Student: The target is the Hpt domain-containing protein from a Xanthomonadales bacterium: MSTDQALLELYFESLANRRGELQRGWDELRTGVGDEATVQRIKNHLHQLAGSAGAYGFAGLGDAARTLELVCADWLGAESAARDDVDRFSRRSQGDFDELDYQLEFVLQRAASA

The starting nanobody, numbered sequentially along its chain, is: QVQLVESGGGLAKPGGSLRLSCVATGTSSDILFMGWYRQAPGKDRELVAEIMPVGIKRYADSVKGRFTISRDDAKNAVYLQMSDLKSEDTAVYYCNIPILGERRRRRSVLKYWGQGTRVTVSS

Tutor: All the structures and binding effects here come from computation rather than measurement.

Student: What happens with M52N, P53M and S108E together?

Tutor: They are predicted to destabilize the complex. In the parent, CDR2's Met52 rests against target Leu8 and Phe58, Pro53 meets target Gly57, and CDR3's Ser108 makes a backbone hydrogen bond to target Tyr102. The variant has no reliable pose. Polar asparagine may suit that greasy patch less well than methionine, but the changes cannot be separated. The parent stays.

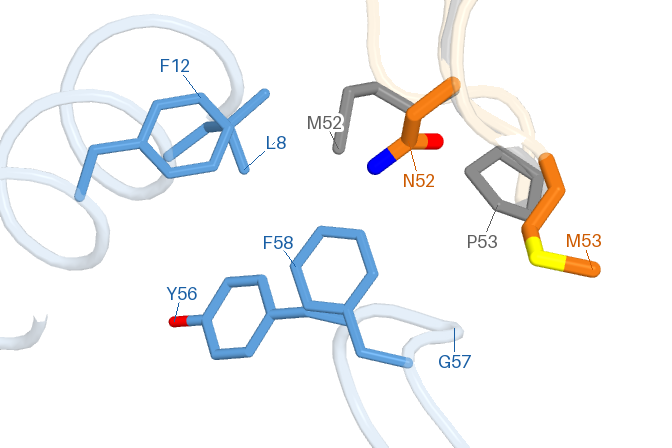
M52N and P53M near target Leu8, Tyr56, Gly57 and Phe58, with old side chains gray, new ones orange and target residues blue. Here and below, any dashes link polar atoms that lie close in one sampled model; the text goes by what most predictions agree on, which may be fewer bonds.

Student: What about reversing a CDR3 charge with K111E?

Tutor: Predicted stability is about the same. Lys111 lies against target Gln109, whereas glutamate forms a salt bridge with target Arg110. Other contacts shift too: the binder's Asn96 gains a hydrogen bond to that arginine, while its Val109 loses target Glu105. Gains and losses may cancel, and the change is not kept.

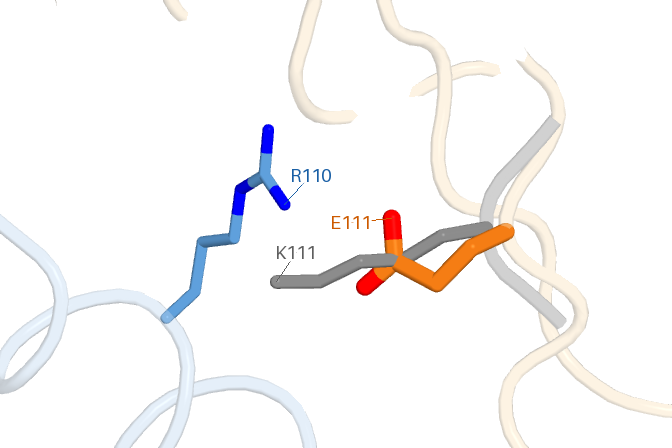
K111E beside target Arg110, with the old binder laid onto the new pose.

Student: How does K57I fare?

Tutor: It is predicted to destabilize the complex, so it is dropped. Lys57 in CDR2 only grazes target Gln5, yet with isoleucine the binder cannot be placed with confidence. The contacts don't explain this result.

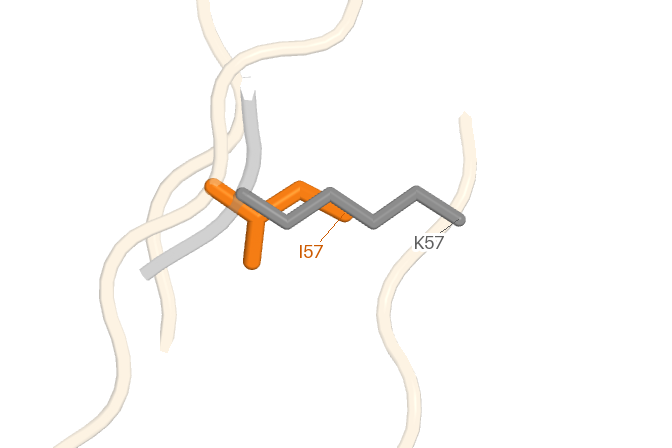
K57I, with no target residue close enough to be drawn.

Student: Suppose CDR3 takes P98V, G101R and V109F.

Tutor: The prediction is a strongly destabilized complex. In the parent, Pro98 touches target Phe106 and Gln109, Val109 touches those and Glu105, and Gly101 hydrogen-bonds through its backbone to target Tyr102. No dependable pose emerges. Replacing rigid proline and flexible glycine while adding bulk could reshape the loop that lies along this helix. None is kept.

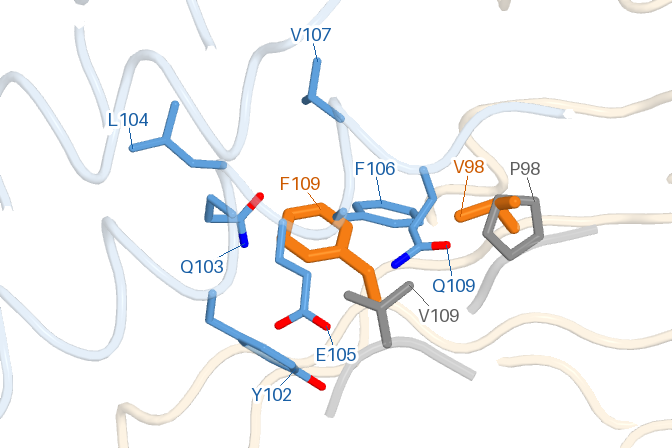
V109F and P98V near target Tyr102, Glu105, Phe106 and Gln109, with the variant laid onto the parent's pose.

Student: And D30E, in CDR1?

Tutor: This change is predicted to stabilize the complex, and the design becomes the parent. Asp30 just brushes target Phe106. Glutamate carries the same charge on a longer side chain and also reaches target Gly57, Ala59 and Gly60. The extra reach may help, though such faint contacts are a thin explanation.

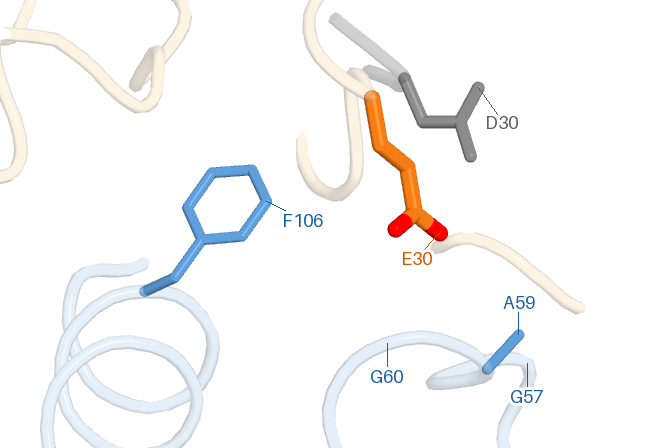
D30E with target Gly57, Ala59, Gly60 and Phe106.

Student: What does R58L do in CDR2?

Tutor: Leucine there is predicted to destabilize the complex. The binder's Arg58 touches target Gln5 and forms a salt bridge with Glu9, although it sits near the like-charged Arg110. Leucine keeps Gln5 and adds target Leu8, and the binder's Glu50 now pairs with Arg110. Those gains apparently do not make up for losing arginine's reach and its bridge to Glu9. Arg58 stays.

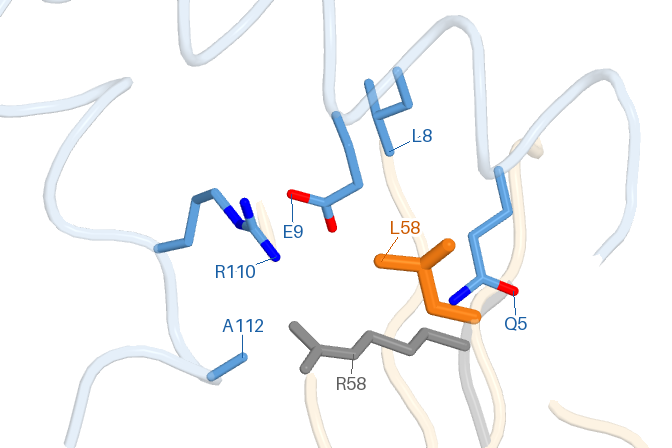
R58L among target Gln5, Leu8, Glu9 and Arg110.

Student: How about I56R, N96S and G101I?

Tutor: Together they are predicted to destabilize the complex severely, and they are discarded. In the parent, CDR2's Ile56 lightly touches target Asp4 and Leu8, CDR3's Asn96 skims target Ala111, and Gly101 has its backbone bond to target Tyr102. The variant's placement is uncertain. A branched residue at 101 could strain the loop, but either other change might also contribute.

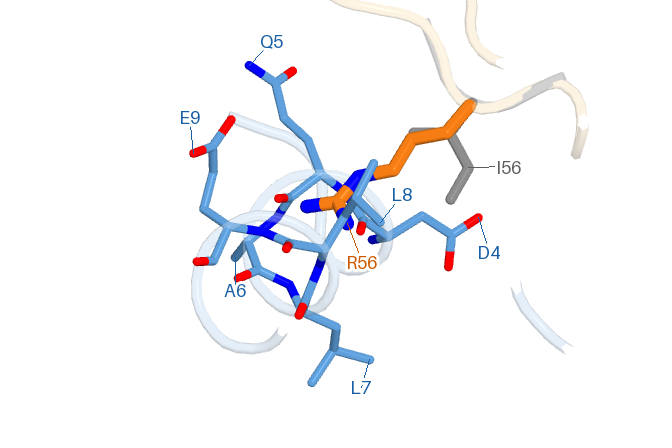
I56R near target Asp4, Gln5, Leu8 and Glu9, with the variant laid onto the parent's pose.

Student: What does V109F do by itself?

Tutor: Alone, it is predicted to destabilize the complex. The ring keeps valine's contacts with target Glu105, Phe106 and Gln109 and adds Tyr102, and the binder's Glu50 pairs with target Arg110. However, the binder's Arg107 loses its salt bridge to target Glu99. The larger side chain may nudge CDR3 out of position, so more contact need not mean a better fit. Valine stays.

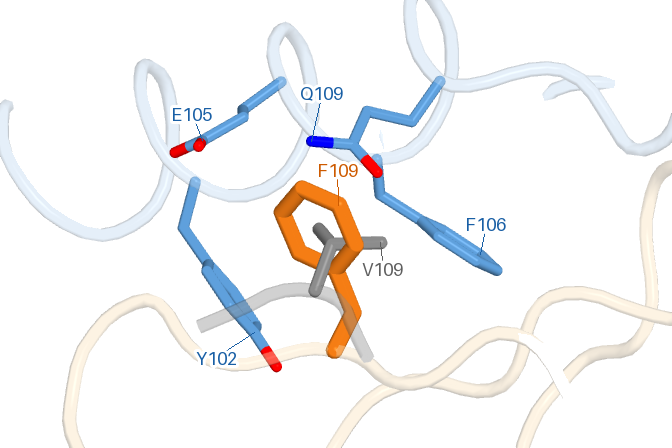
V109F against target Tyr102, Glu105, Phe106 and Gln109.

Student: What follows from F33Y, V54I and S108K?

Tutor: A large destabilization of the complex is predicted, so the parent stands. CDR1's Phe33 nestles among target Phe12, Phe58, Val107 and Arg110, CDR2's Val54 leans on target Tyr56, and Ser108 bonds to target Tyr102 through its backbone. The variant yields no trustworthy pose. Tyrosine's hydroxyl could be costly to bury in that mostly nonpolar site, though this design does not isolate it.

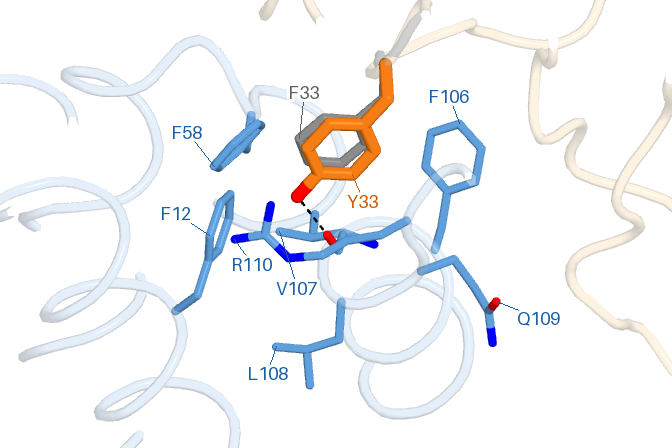
F33Y among target Phe12, Phe58, Phe106, Val107 and Arg110.

Student: And P53L, S108R and K111L?

Tutor: This set is predicted to stabilize the complex, and all three carry forward. Leu53 gives up proline's contacts with target Gly57 and Phe58. Arg108 keeps the backbone bond to target Tyr102, which needs no particular side chain. Leu111 only grazes target Gln109 and Arg110, where lysine lay against Gln109.

The gains appear elsewhere: the binder's Phe33 meets target Phe106, Met52 meets target Tyr56, and Glu50 pairs with target Arg110. Some contacts go, including binder Phe33's with target Phe12 and binder Tyr37's hydrogen bond to target Ala111. The interface seems to resettle, and no single change can take the credit.

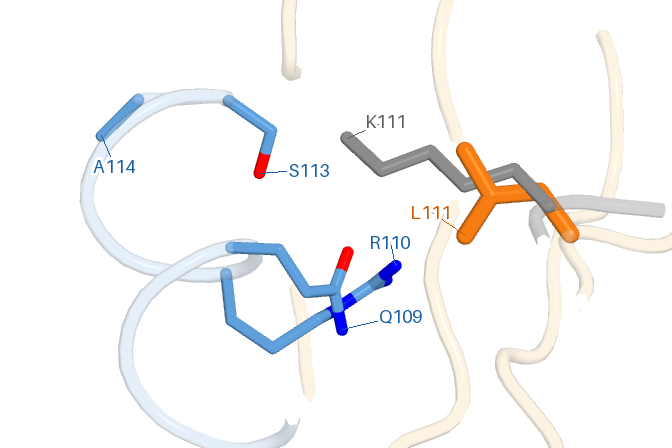
K111L near target Gln109, Arg110, Ser113 and Ala114.

Student: What about L32I, N96S and G101N?

Tutor: They are predicted to destabilize the complex greatly and are not kept. In this parent, CDR1's Leu32 rests on target Phe106, Asn96 hydrogen-bonds to target Arg110, and Gly101 still bonds to target Tyr102. No pose is reliable for the variant. Serine may be too short to reach the arginine, and the loop may miss its glycine.

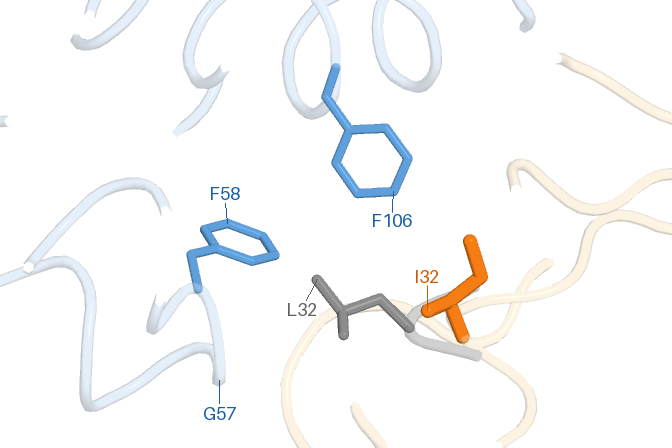
L32I near target Gly57, Phe58 and Phe106, with the variant laid onto the parent's pose.

Student: How do F33I, V54L and G101P fare?

Tutor: Here the complex is predicted to be heavily destabilized. Isoleucine removes the flat ring that meets target Phe58, Phe106 and Arg110, and leucine enlarges the side chain facing target Tyr56. Proline restricts the backbone just where it bonds to target Tyr102. Any of these could matter, and without a credible pose the cause stays open. The parent remains.

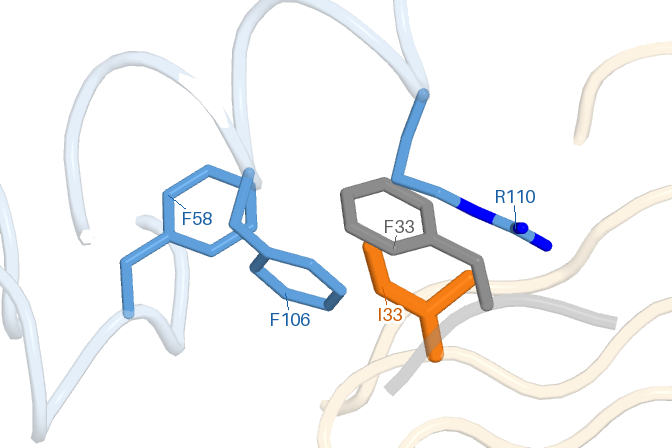
F33I with target Phe58, Phe106 and Arg110.

Student: Suppose F33I comes with L32T and L111Y instead.

Tutor: That combination is also predicted to destabilize the complex sharply, and it is dropped. The binder has no well-defined placement. Both CDR1 side chains that meet target Phe106 shrink, while a bulky ring replaces Leu111 at the fringe near target Gln109 and Arg110. Thinner cover over the target's phenylalanines is a plausible cause, but unproven.

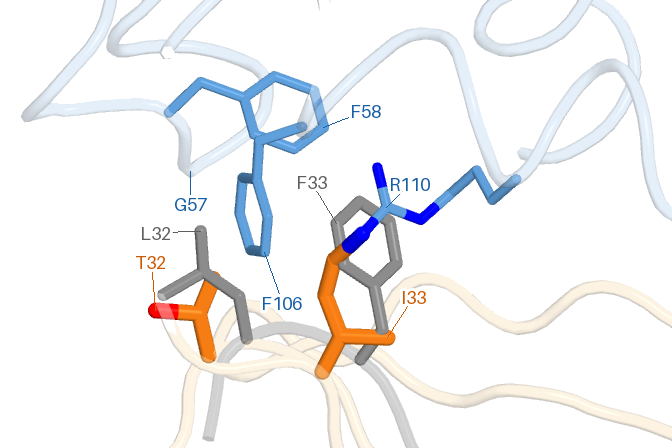
F33I and L32T near target Gly57, Phe58, Phe106 and Arg110.

Student: What does L32Q do alone?

Tutor: Glutamine is predicted to stabilize the complex, giving a new parent. Leu32 touches target Phe106. Gln32 keeps that contact, adds target Phe58 and hydrogen-bonds to the backbone of target Gly57. The site seems to suit a side chain whose stem can lie against rings while its polar tip reaches an exposed loop backbone.

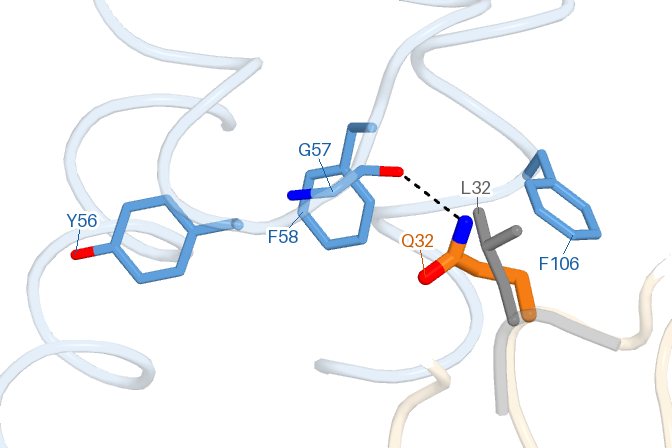
L32Q with target Tyr56, Gly57, Phe58 and Phe106.

Student: And E30N, R107Q and V109F?

Tutor: The three are predicted to destabilize the complex, so the parent is unchanged. Position 30 now has no lasting target contact with either side chain. In CDR3, Gln107 trades arginine's salt bridge with target Glu99, and its contact with Tyr102, for a backbone hydrogen bond to Glu99. Phe109 touches and hydrogen-bonds to target Tyr102 and keeps Phe106, but loses Glu105 and Gln109. The binder's Gln32 also slips off target Phe106. As with V109F alone, the bridge to Glu99 is gone, which may be part of the cost.

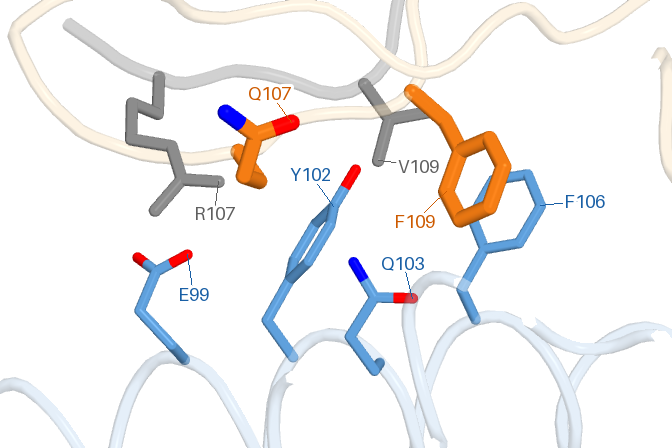
V109F and R107Q near target Glu99, Tyr102 and Phe106, with the old binder laid onto the new pose.

Student: What happens with M52L, K57I and V109F?

Tutor: They are predicted to destabilize the complex by a wide margin and are set aside. In the parent, Met52 spans target Leu8, Tyr56 and Phe58, Lys57 skims target Ser2 and Gln5, and Val109 lies along the helix around target Phe106. The variant has no dependable pose. K57I and V109F were each unfavorable alone, so this says little about leucine at 52.

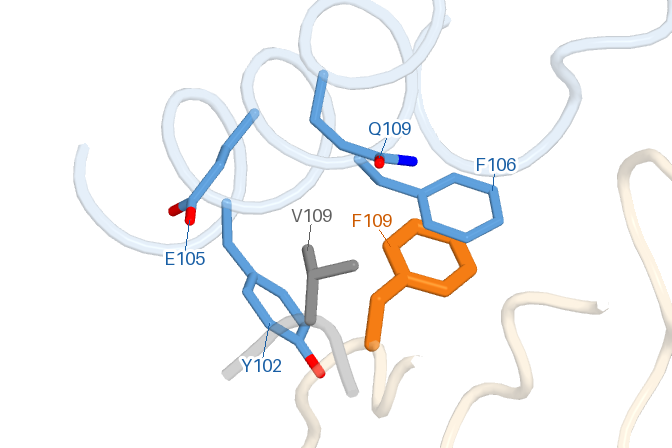
V109F near target Tyr102, Glu105, Phe106 and Gln109, with the variant laid onto the parent's pose.

Student: And P98V by itself?

Tutor: That single change is predicted to destabilize the complex strongly. Pro98 sits against target Phe106 and Arg110, and with valine no convincing pose remains. Since both side chains are small and nonpolar, proline's ring shape or its hold on the CDR3 backbone probably matters. Proline stays.

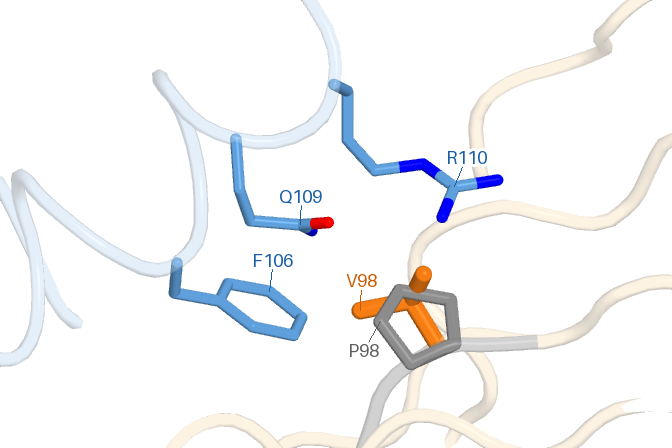
P98V near target Phe106, Gln109 and Arg110, with the variant laid onto the parent's pose.

Student: Which design is best overall?

Tutor: The one carrying D30E, L32Q, P53L, S108R and K111L. Its complex is predicted to be far more stable than the starting one, with moderate confidence in the modelled interface.

Its sequence is: QVQLVESGGGLAKPGGSLRLSCVATGTSSEIQFMGWYRQAPGKDRELVAEIMLVGIKRYADSVKGRFTISRDDAKNAVYLQMSDLKSEDTAVYYCNIPILGERRRRRRVLLYWGQGTRVTVSS

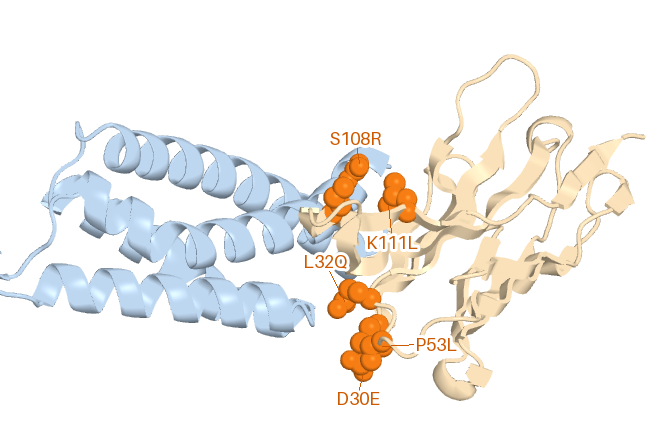
The whole final complex, with the target pale blue, the binder pale orange and side chains that differ from the start as orange spheres.

Student: What does this target want from a binder?

Tutor: The predictions favor close cover of its aromatic residues, Tyr56, Phe58, Tyr102 and Phe106, with polar partners around them. On the binder, Phe33 and Met52 supply a ring and a flexible nonpolar chain, and Gln32 adds a hydrogen bond to the target's loop backbone. In CDR3, rigid Pro98, Leu100 and compact Val109 lie along the helix bearing target Phe106, while the backbones of Gly101 and Arg108 bond to target Tyr102. Around this core, binder Arg107 pairs with target Glu99, Glu50 and Asn96 engage target Arg110, and the long Arg58 reaches from target Gln5 to Arg110.

Single changes argue for glutamine at binder position 32 and glutamate over aspartate at 30, and against valine at 98, phenylalanine at 109, leucine at 58 and isoleucine at 57. Keeping Phe33, Met52 and Gly101 also looks prudent, although they were only replaced alongside other residues. Positions 53, 108 and 111 appear more adaptable. Above all, the predictions favor avoiding changes that add a local contact but disturb how CDR3 sits on the helix.